Q: The target is ribosome-binding factor A from Bacillota.

Target sequence: MANFDRIDRISAEVTRELDRIIRDELNDPRIRGTWSIVRAEVTRDLRYCKVRISILEEEHRKGMMAALKSAAGFIRRELGKRVELRYVPEVLFELDTNIEYAAKIDRILKETEGGHDA

Starting binder: NKLSEEEMDRYLKEFVRMARKLWKRLKKKGVSFREFQRIALKRFYRTYPELQGKDDEPRTYMNMLMIKIYRQ

Predicted complex (target, then binder):
């Protein structure tokens, strides 16, 4: 009786554990700088985990994505140790382009701008 | 349980107001983006526990908002 709530909980837990794995368990010097996992989505069949990464420094983006891709097998194995899943998904990394979210992000920032804390 | 557009906007605006004030203090202390992110999310979900366990769309926006705030 799986439902959307279960997949959402799995995706949230996976997001937290992937963040820890990438920060703490990888020794590749190309993993550096200011980055965040924007979203990690586990498919309903548990076959794939699509991970979107935002990287602030443009000069680090290509190298970090290459490092994550080369470490995907290790990351998948570490994920399997940390999250209770019947099947550990294959981890797919994508660079976040910001296009999907940009309009709302800019609007929210603008509408809260001004600093008037009444 | 999905948020309406209006609910999402309200939560995101509340998050930005909190996160800007938080970053202003943490920046003076030399706190990293990673720690800013952890503290901001922990505080916000503590304030609005009804958001826990839902899909990650609000979290996605909040993560992107924090990157923008950090750059300022």
């Amino acid at each position: 009786m799986a439902n959307f709530d279960r997949i959402d909980r799995i995706s949230a837990e996976v997001t937290r554990e992937l963040d820890r794995i990438i920060r703490d368990e990888l020794n590749d010097p190309r993993i550096r700088g200011t980055w965040s996992i924007v979203r990690a989505e586990v498919t309903r069949d548990l076959r794939y985990c699509k991970v979107r990464i935002s990287i602030l420094e443009e000069e680090h983006r290509k190298g970090m994505m290459a490092a994550l891709k080369s470490a995907a097998g290790f990351i998948r194995r570490e994920l399997g140790k940390r999250v209770e899943l019947r099947y550990v998904p294959e981890v797919l990394f994508e660079l976040d382009t910001n296009i999907e979210y940009a309009a709302k992000i800019d609007r929210i920032l603008k509408e809260t701008e001004g600093g008037h804390d009444a | 349980n999905k948020l309406s557009e209006e609910e999402m906007d309200r939560y995101l605006k509340e998050f930005v107001r909190m996160a800007r004030k938080l970053w202003k203090r943490l920046k003076k202390k030399g706190v990293s983006f990673r720690e800013f992110q952890r503290i901001a999310l922990k505080r916000f979900y503590r304030t609005y526990p009804e958001l826990q366990g839902k899909d990650d769309e609000p979290r996605t926006y909040m993560n992107m908002l924090m990157i923008k705030i950090y750059r300022q």

All structures and outcomes here are computed predictions, with no experimental confirmation.

The first trial changes the binder's E to K at position 6 and Y to L at position 61. E6, in helix 1, has no stable target contact; Y61, in helix 3, rests against target Y101, K104 and I105. Could this loosen the binder's grip?

A: No, the predicted grip stays about the same, so the starting design remains the current lead. K6 makes no lasting contact, and L61 meets the same partners as tyrosine, suggesting the ring is dispensable.

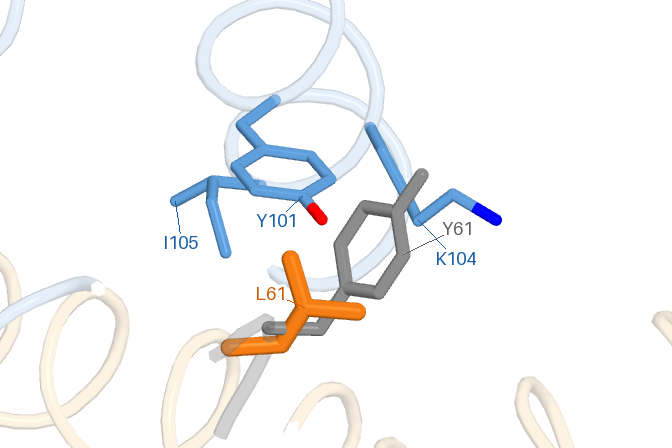
Y to L at position 61, with the old side chain gray, the new one orange, and target Y101, K104 and I105 blue. Dashes in these pictures mark polar contacts in a single prediction; some don't hold up in repeat predictions, and the text doesn't count them.

Q: Binder M64, in helix 3, touches target V38, Y101 and I105. After M to Q at position 64, does binding go down?

A: No, predicted binding stays roughly level, and the mutation is not kept. Q64 retains only target I105; the contacts don't explain why that costs so little.

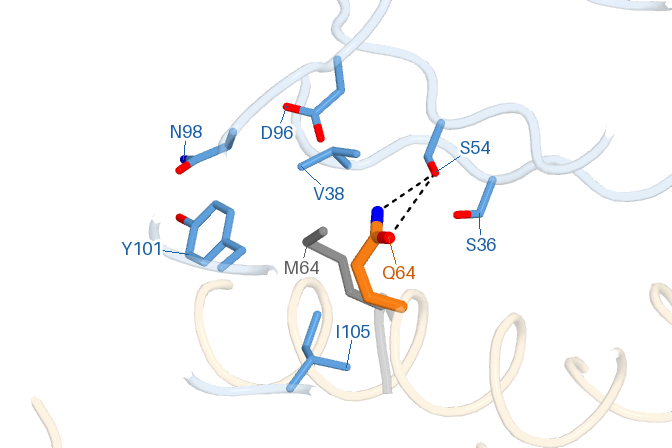
M to Q at position 64, near target V38, Y101 and I105.

Q: In helix 3, binder T60 touches target V38 and Y101 and hydrogen-bonds to V38's backbone, while binder L65 lies against target I105, I108 and L109. Is T to S at position 60 with L to P at position 65 likely to gain or lose affinity?

A: It is predicted to lose affinity, and no reliable bound arrangement emerges. Proline probably disrupts the helix and removes hydrophobic packing, though neither mutation is tested alone.

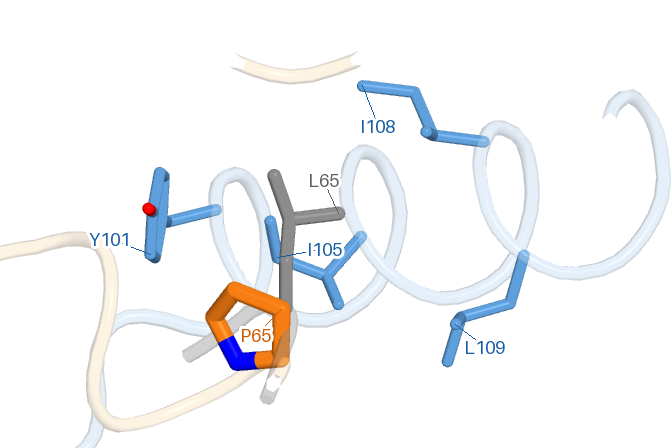
L to P at position 65, near target I105, I108 and L109.

Q: Also in helix 3, binder D56 touches target A12, and binder K68 touches target I105 and L109. True or false: D to F at position 56 with K to L at position 68 would cost some binding.

A: True, predicted binding is reduced. The binder cannot be placed with confidence, leaving no contacts to show which mutation is responsible.

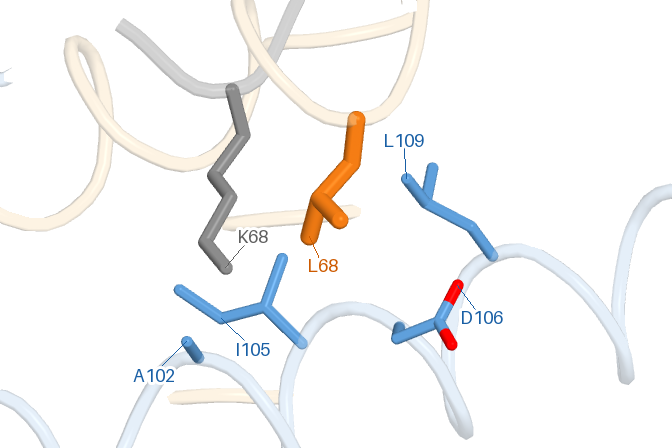
K to L at position 68, near target I105, D106 and L109.

Q: Binder Y61 sits against target Y101, K104 and I105. Does Y to I at position 61 make a weaker binder?

A: No, modelled binding is essentially unchanged, and the current lead stands. I61 loses target I105, but binder E57 now touches and hydrogen-bonds to target Y101, perhaps compensating.

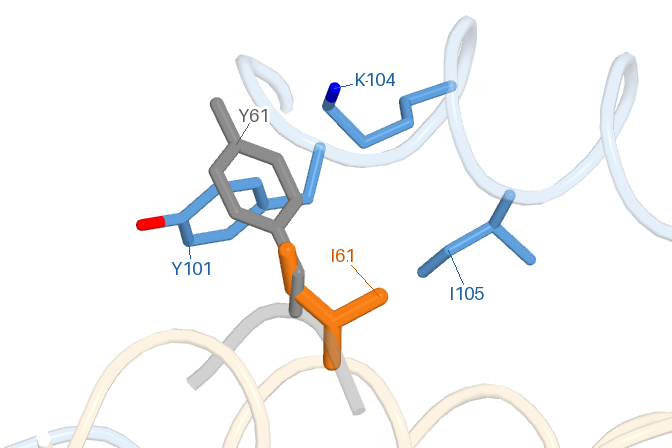
Y to I at position 61, beside target Y101, K104 and I105.

Q: Binder R59, in helix 3, only grazes target R16. How does R to Y at position 59 change affinity?

A: Expected affinity hardly moves, so arginine stays. Y59 just brushes target D19, and neither side chain seems to contribute much in this pose.

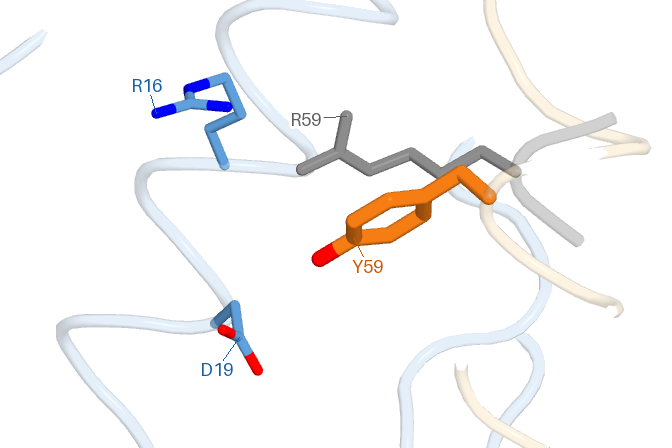
R to Y at position 59, near target R16 and D19.

Q: Binder K54 lies in a loop, without consistent target contact. Could K to N at position 54 cost some grip?

A: No, the computed grip is much as before, and the current lead is retained. N54 also finds no partner, which probably explains it.

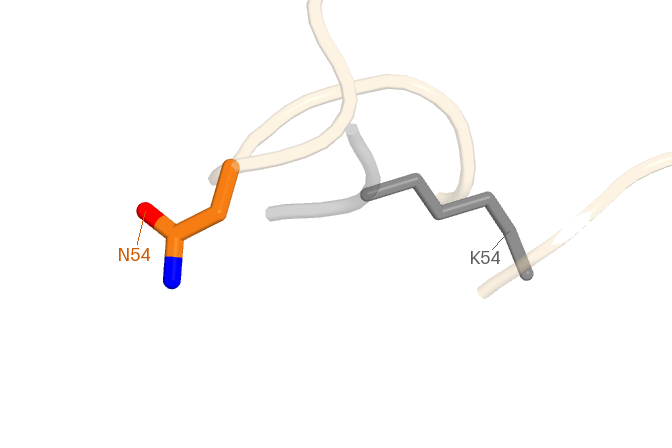
K to N at position 54, with the old binder overlaid on the new pose and no target residue nearby.

Q: In helix 1, binder V16 touches target L109 and T112. Binder R20 hydrogen-bonds to both their backbones and to T112's side chain, and touches target E113. After V to A at position 16 and R to Q at position 20, does binding drop?

A: Yes, predicted binding drops, and the binder's placement becomes uncertain. The shorter side chains may fail to reach the end of this target helix, but their effects cannot be separated.

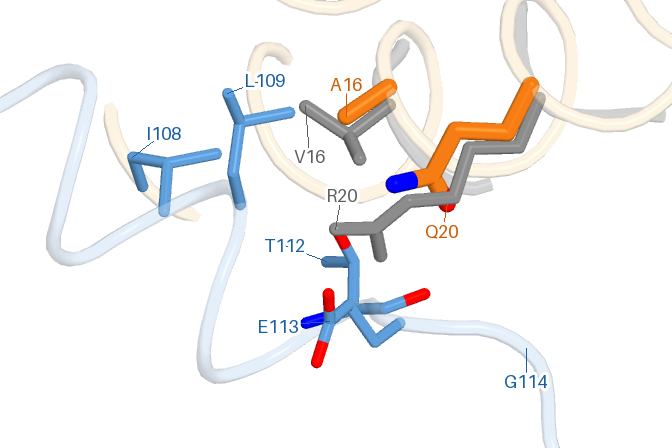
V to A at position 16 and R to Q at position 20, near target L109, T112 and E113.

Q: Binder P58, early in helix 3, has no regular target partner. Assess whether P to L at position 58 is likely to gain or lose affinity.

A: A large gain is predicted, and this becomes the current lead. L58 has no regular partner either, but the pose shifts. Binder R59 hydrogen-bonds to the backbone of target I37, binder R34 settles against target D24, and binder F33 trades target T34 for R23. Binder D9 and V16 lose their packing against target I108 and L109, respectively. Removing proline may let the helix seat itself better.

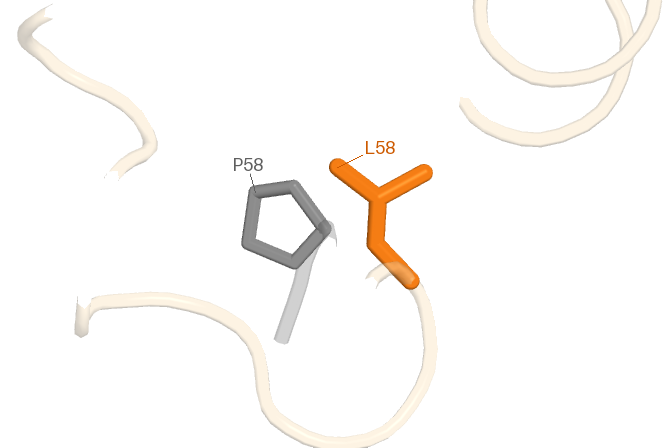
P to L at position 58, with no target residue close enough to draw.

Q: Binder Y61 still contacts target Y101, K104 and I105. True or false: Y to W at position 61 would cost binding.

A: True, computed binding falls. W61 keeps those partners and binder K68 gains contact with target I105, but binder K13 approaches the similarly charged target R107. Since leucine and isoleucine are tolerated in the earlier pose, tryptophan may be too bulky.

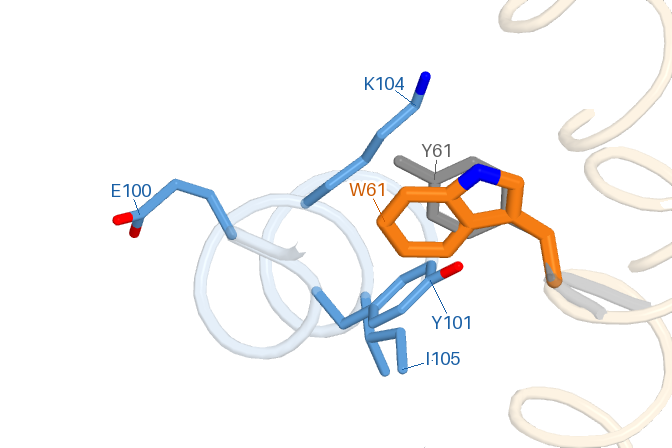
Y to W at position 61, beside target Y101, K104 and I105.

Q: Binder Q37, in helix 2, now hydrogen-bonds to target D19. Binder R71, in helix 3, touches target G33 and hydrogen-bonds to its backbone. Does Q to I at position 37 with R to Y at position 71 weaken the binder?

A: No, predicted binding is about the same, and neither is adopted. Binder I37 leans on target R23, which binder F33 leaves, while Y71 has no stable contact. The new packing may offset the lost hydrogen bonds.

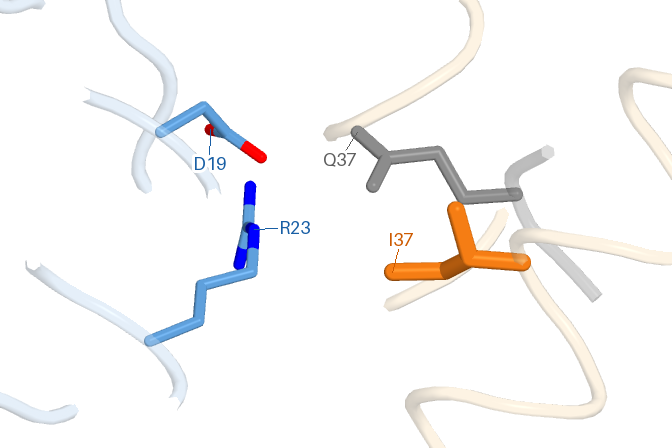
Q to I at position 37, near target D19 and R23.

Q: Binder L65 nestles among target I105, I108 and L109. How does L to R at position 65 change affinity?

A: It sharply lowers predicted affinity, leaving no trustworthy pose. Burying a charge against this hydrophobic patch is probably too costly.

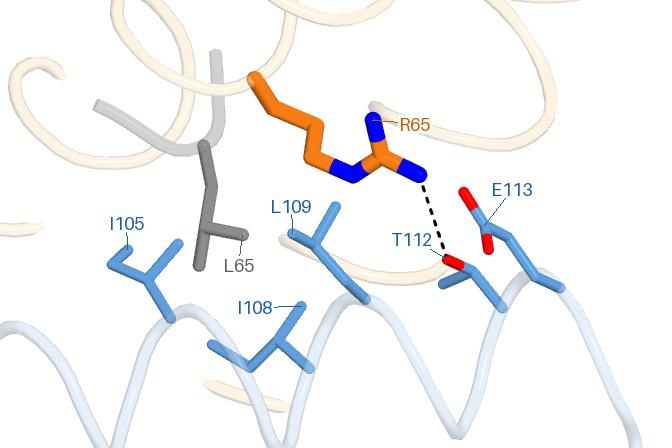
L to R at position 65, near target I105, I108 and L109.

Q: Binder Y70, in helix 3, lacks a persistent target contact in the current lead. Could Y to F at position 70 loosen the grip?

A: No, the modelled grip tightens, making this the current lead. F70 also lacks a partner; elsewhere, binder D9 regains target I108 and binder R20 loses target E113. These contacts don't clearly explain why removing the hydroxyl helps.

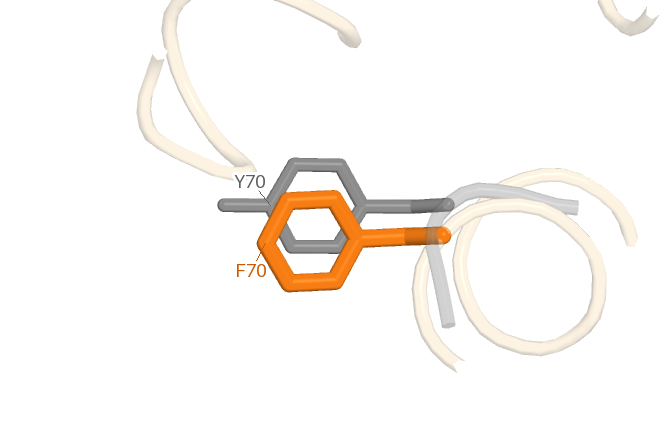
Y to F at position 70, with no target residue nearby.

Q: Binder Q37 now only skims target R23, and the binder's loop residue D55 has no lasting contact. After Q to R at position 37 and D to S at position 55, does binding go down?

A: No, predicted binding goes up, and both join the current lead. R37 forms a salt bridge with target D19 and lies against target R23 despite their like charges. S55 remains unengaged. Binder N63 gains packing against target S36, and binder R20 recovers target E113. The salt bridge is a plausible cause, though this trial doesn't isolate it.

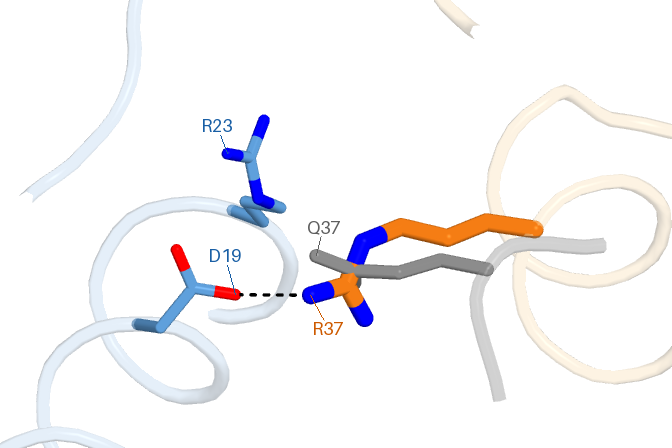
Q to R at position 37, near target D19 and R23.

Q: Binder E5, in helix 1, scarcely reaches target K104. Is E to Q at position 5 likely to gain or lose affinity?

A: Neither; affinity is expected to hold, and glutamate stays. Q5 hydrogen-bonds to target K104, but that bond may offer little over bonding to water.

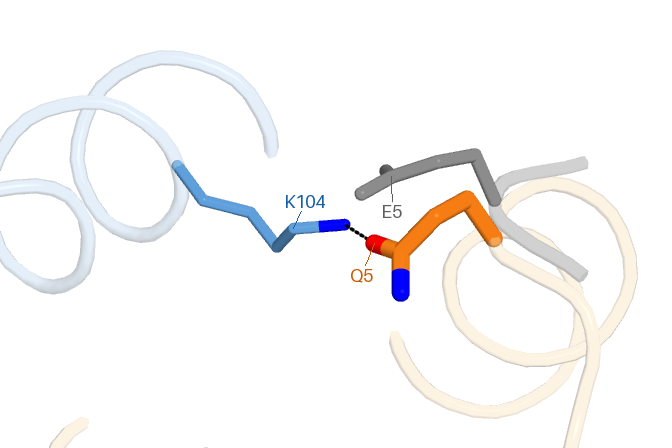
E to Q at position 5, beside target K104.

Q: Binder L12, in helix 1, touches target I108, and binder T60 now touches target S36 and Y101. True or false: L to M at position 12 with T to R at position 60 would cost binding.

A: True, and the predicted loss is large. M12 contacts target K104 and I108. R60 touches target V38, hydrogen-bonds to target Y101 and pairs with target D96, but binder R34 loses its salt bridge to target D24. Accommodating arginine may displace helix 2, though either mutation could be responsible.

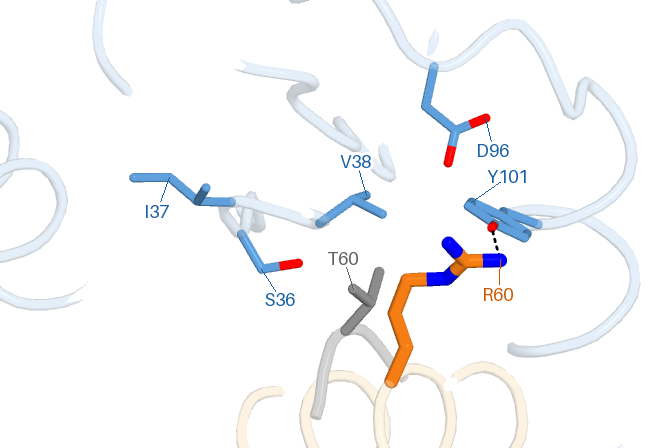
T to R at position 60, near target V38, D96 and Y101.

Q: Binder R34, in helix 2, forms that bridge to target D24, while binder K68 touches target T34, I105 and L109. Does R to E at position 34 with K to H at position 68 make a weaker binder?

A: Yes, a far weaker one is predicted. E34 touches target R23 but puts negative charge beside target D24, and H68 keeps only target L109. Repulsion and lost packing may both contribute.

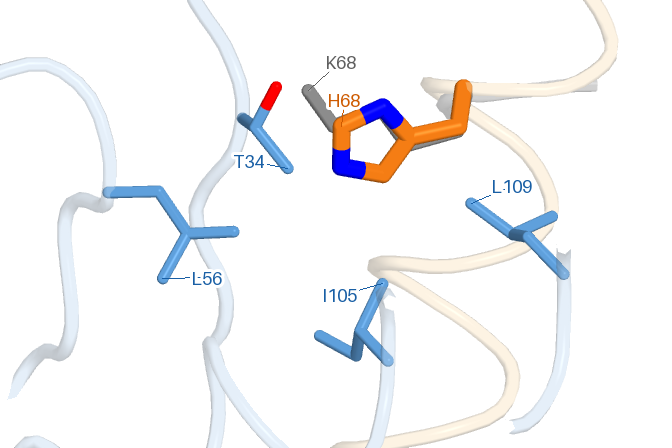
K to H at position 68, near target T34, I105 and L109.

Q: Binder N63, in helix 3, touches target R23 and S36, hydrogen-bonding to the latter. How does N to Q at position 63 change affinity?

A: It greatly lowers computed affinity. Q63 keeps target S36 and adds a hydrogen bond to target D19, but leaves target R23. Binder R34 and R37 also lose packing against target D24 and R23, respectively. The extra length may push helix 2 away.

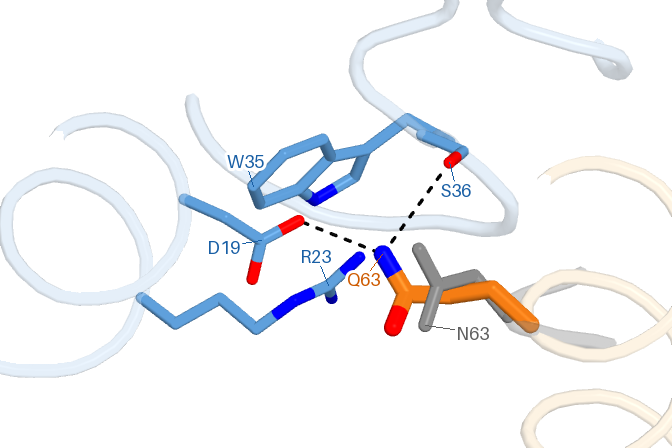
N to Q at position 63, near target D19, R23 and S36.

Q: Binder R37 pairs with target D19 and rests against target R23. Could R to Y at position 37 cost some grip?

A: Yes, the predicted grip loosens. Y37 still touches target R23, but a hydrogen bond replaces the salt bridge to target D19, suggesting that positive charge helps here.

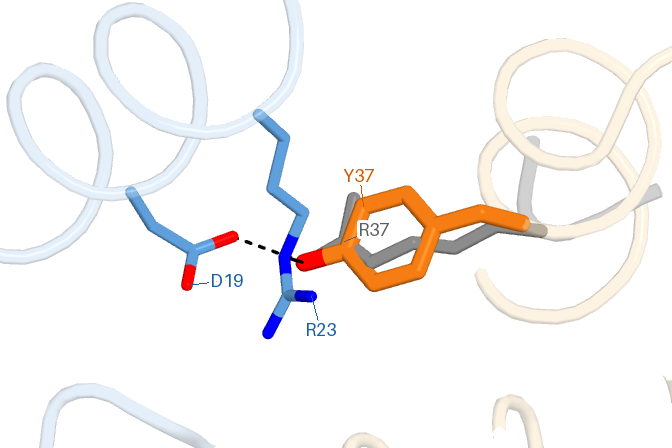
R to Y at position 37, near target D19 and R23.

Q: Which design is best overall?

A: The one carrying P to L at position 58, Y to F at position 70, Q to R at position 37 and D to S at position 55. It is predicted to bind far better than the start, with a confidently modelled interface.

Its sequence: NKLSEEEMDRYLKEFVRMARKLWKRLKKKGVSFREFRRIALKRFYRTYPELQGKSDELRTYMNMLMIKIFRQ

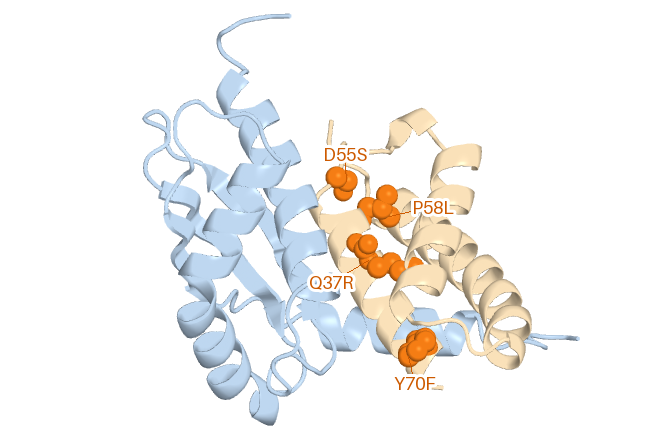
The final complex, with the target pale blue, the binder pale orange and the changed side chains as orange spheres.

Q: What does this target want from a binder?

A: The predictions favor hydrophobic cover for target Y101, I105, I108 and L109, supplied by binder L12, Y61, M64 and L65 and the long stem of K68. Position 61 tolerates leucine or isoleucine, and position 64 glutamine, at least in the starting pose.

Around that core, they favor arginines at binder positions 34 and 37, facing target D24 and D19, and a short hydrogen-bonding side chain at 63 for target S36. Binder R20 and R59 hydrogen-bond to the target's backbone, acidic D9 pairs with target K104 and R107, and binder D56 with target R39. Away from direct contact, they prefer leucine to proline at 58 and phenylalanine to tyrosine at 70.

They disfavor arginine at binder position 65, tryptophan at 61, glutamine at 63 and tyrosine in place of R37. Less certainly, because these come from paired mutations, they discourage proline at 65, glutamate at 34, arginine at 60, and shorter side chains at 16, 20 and 68.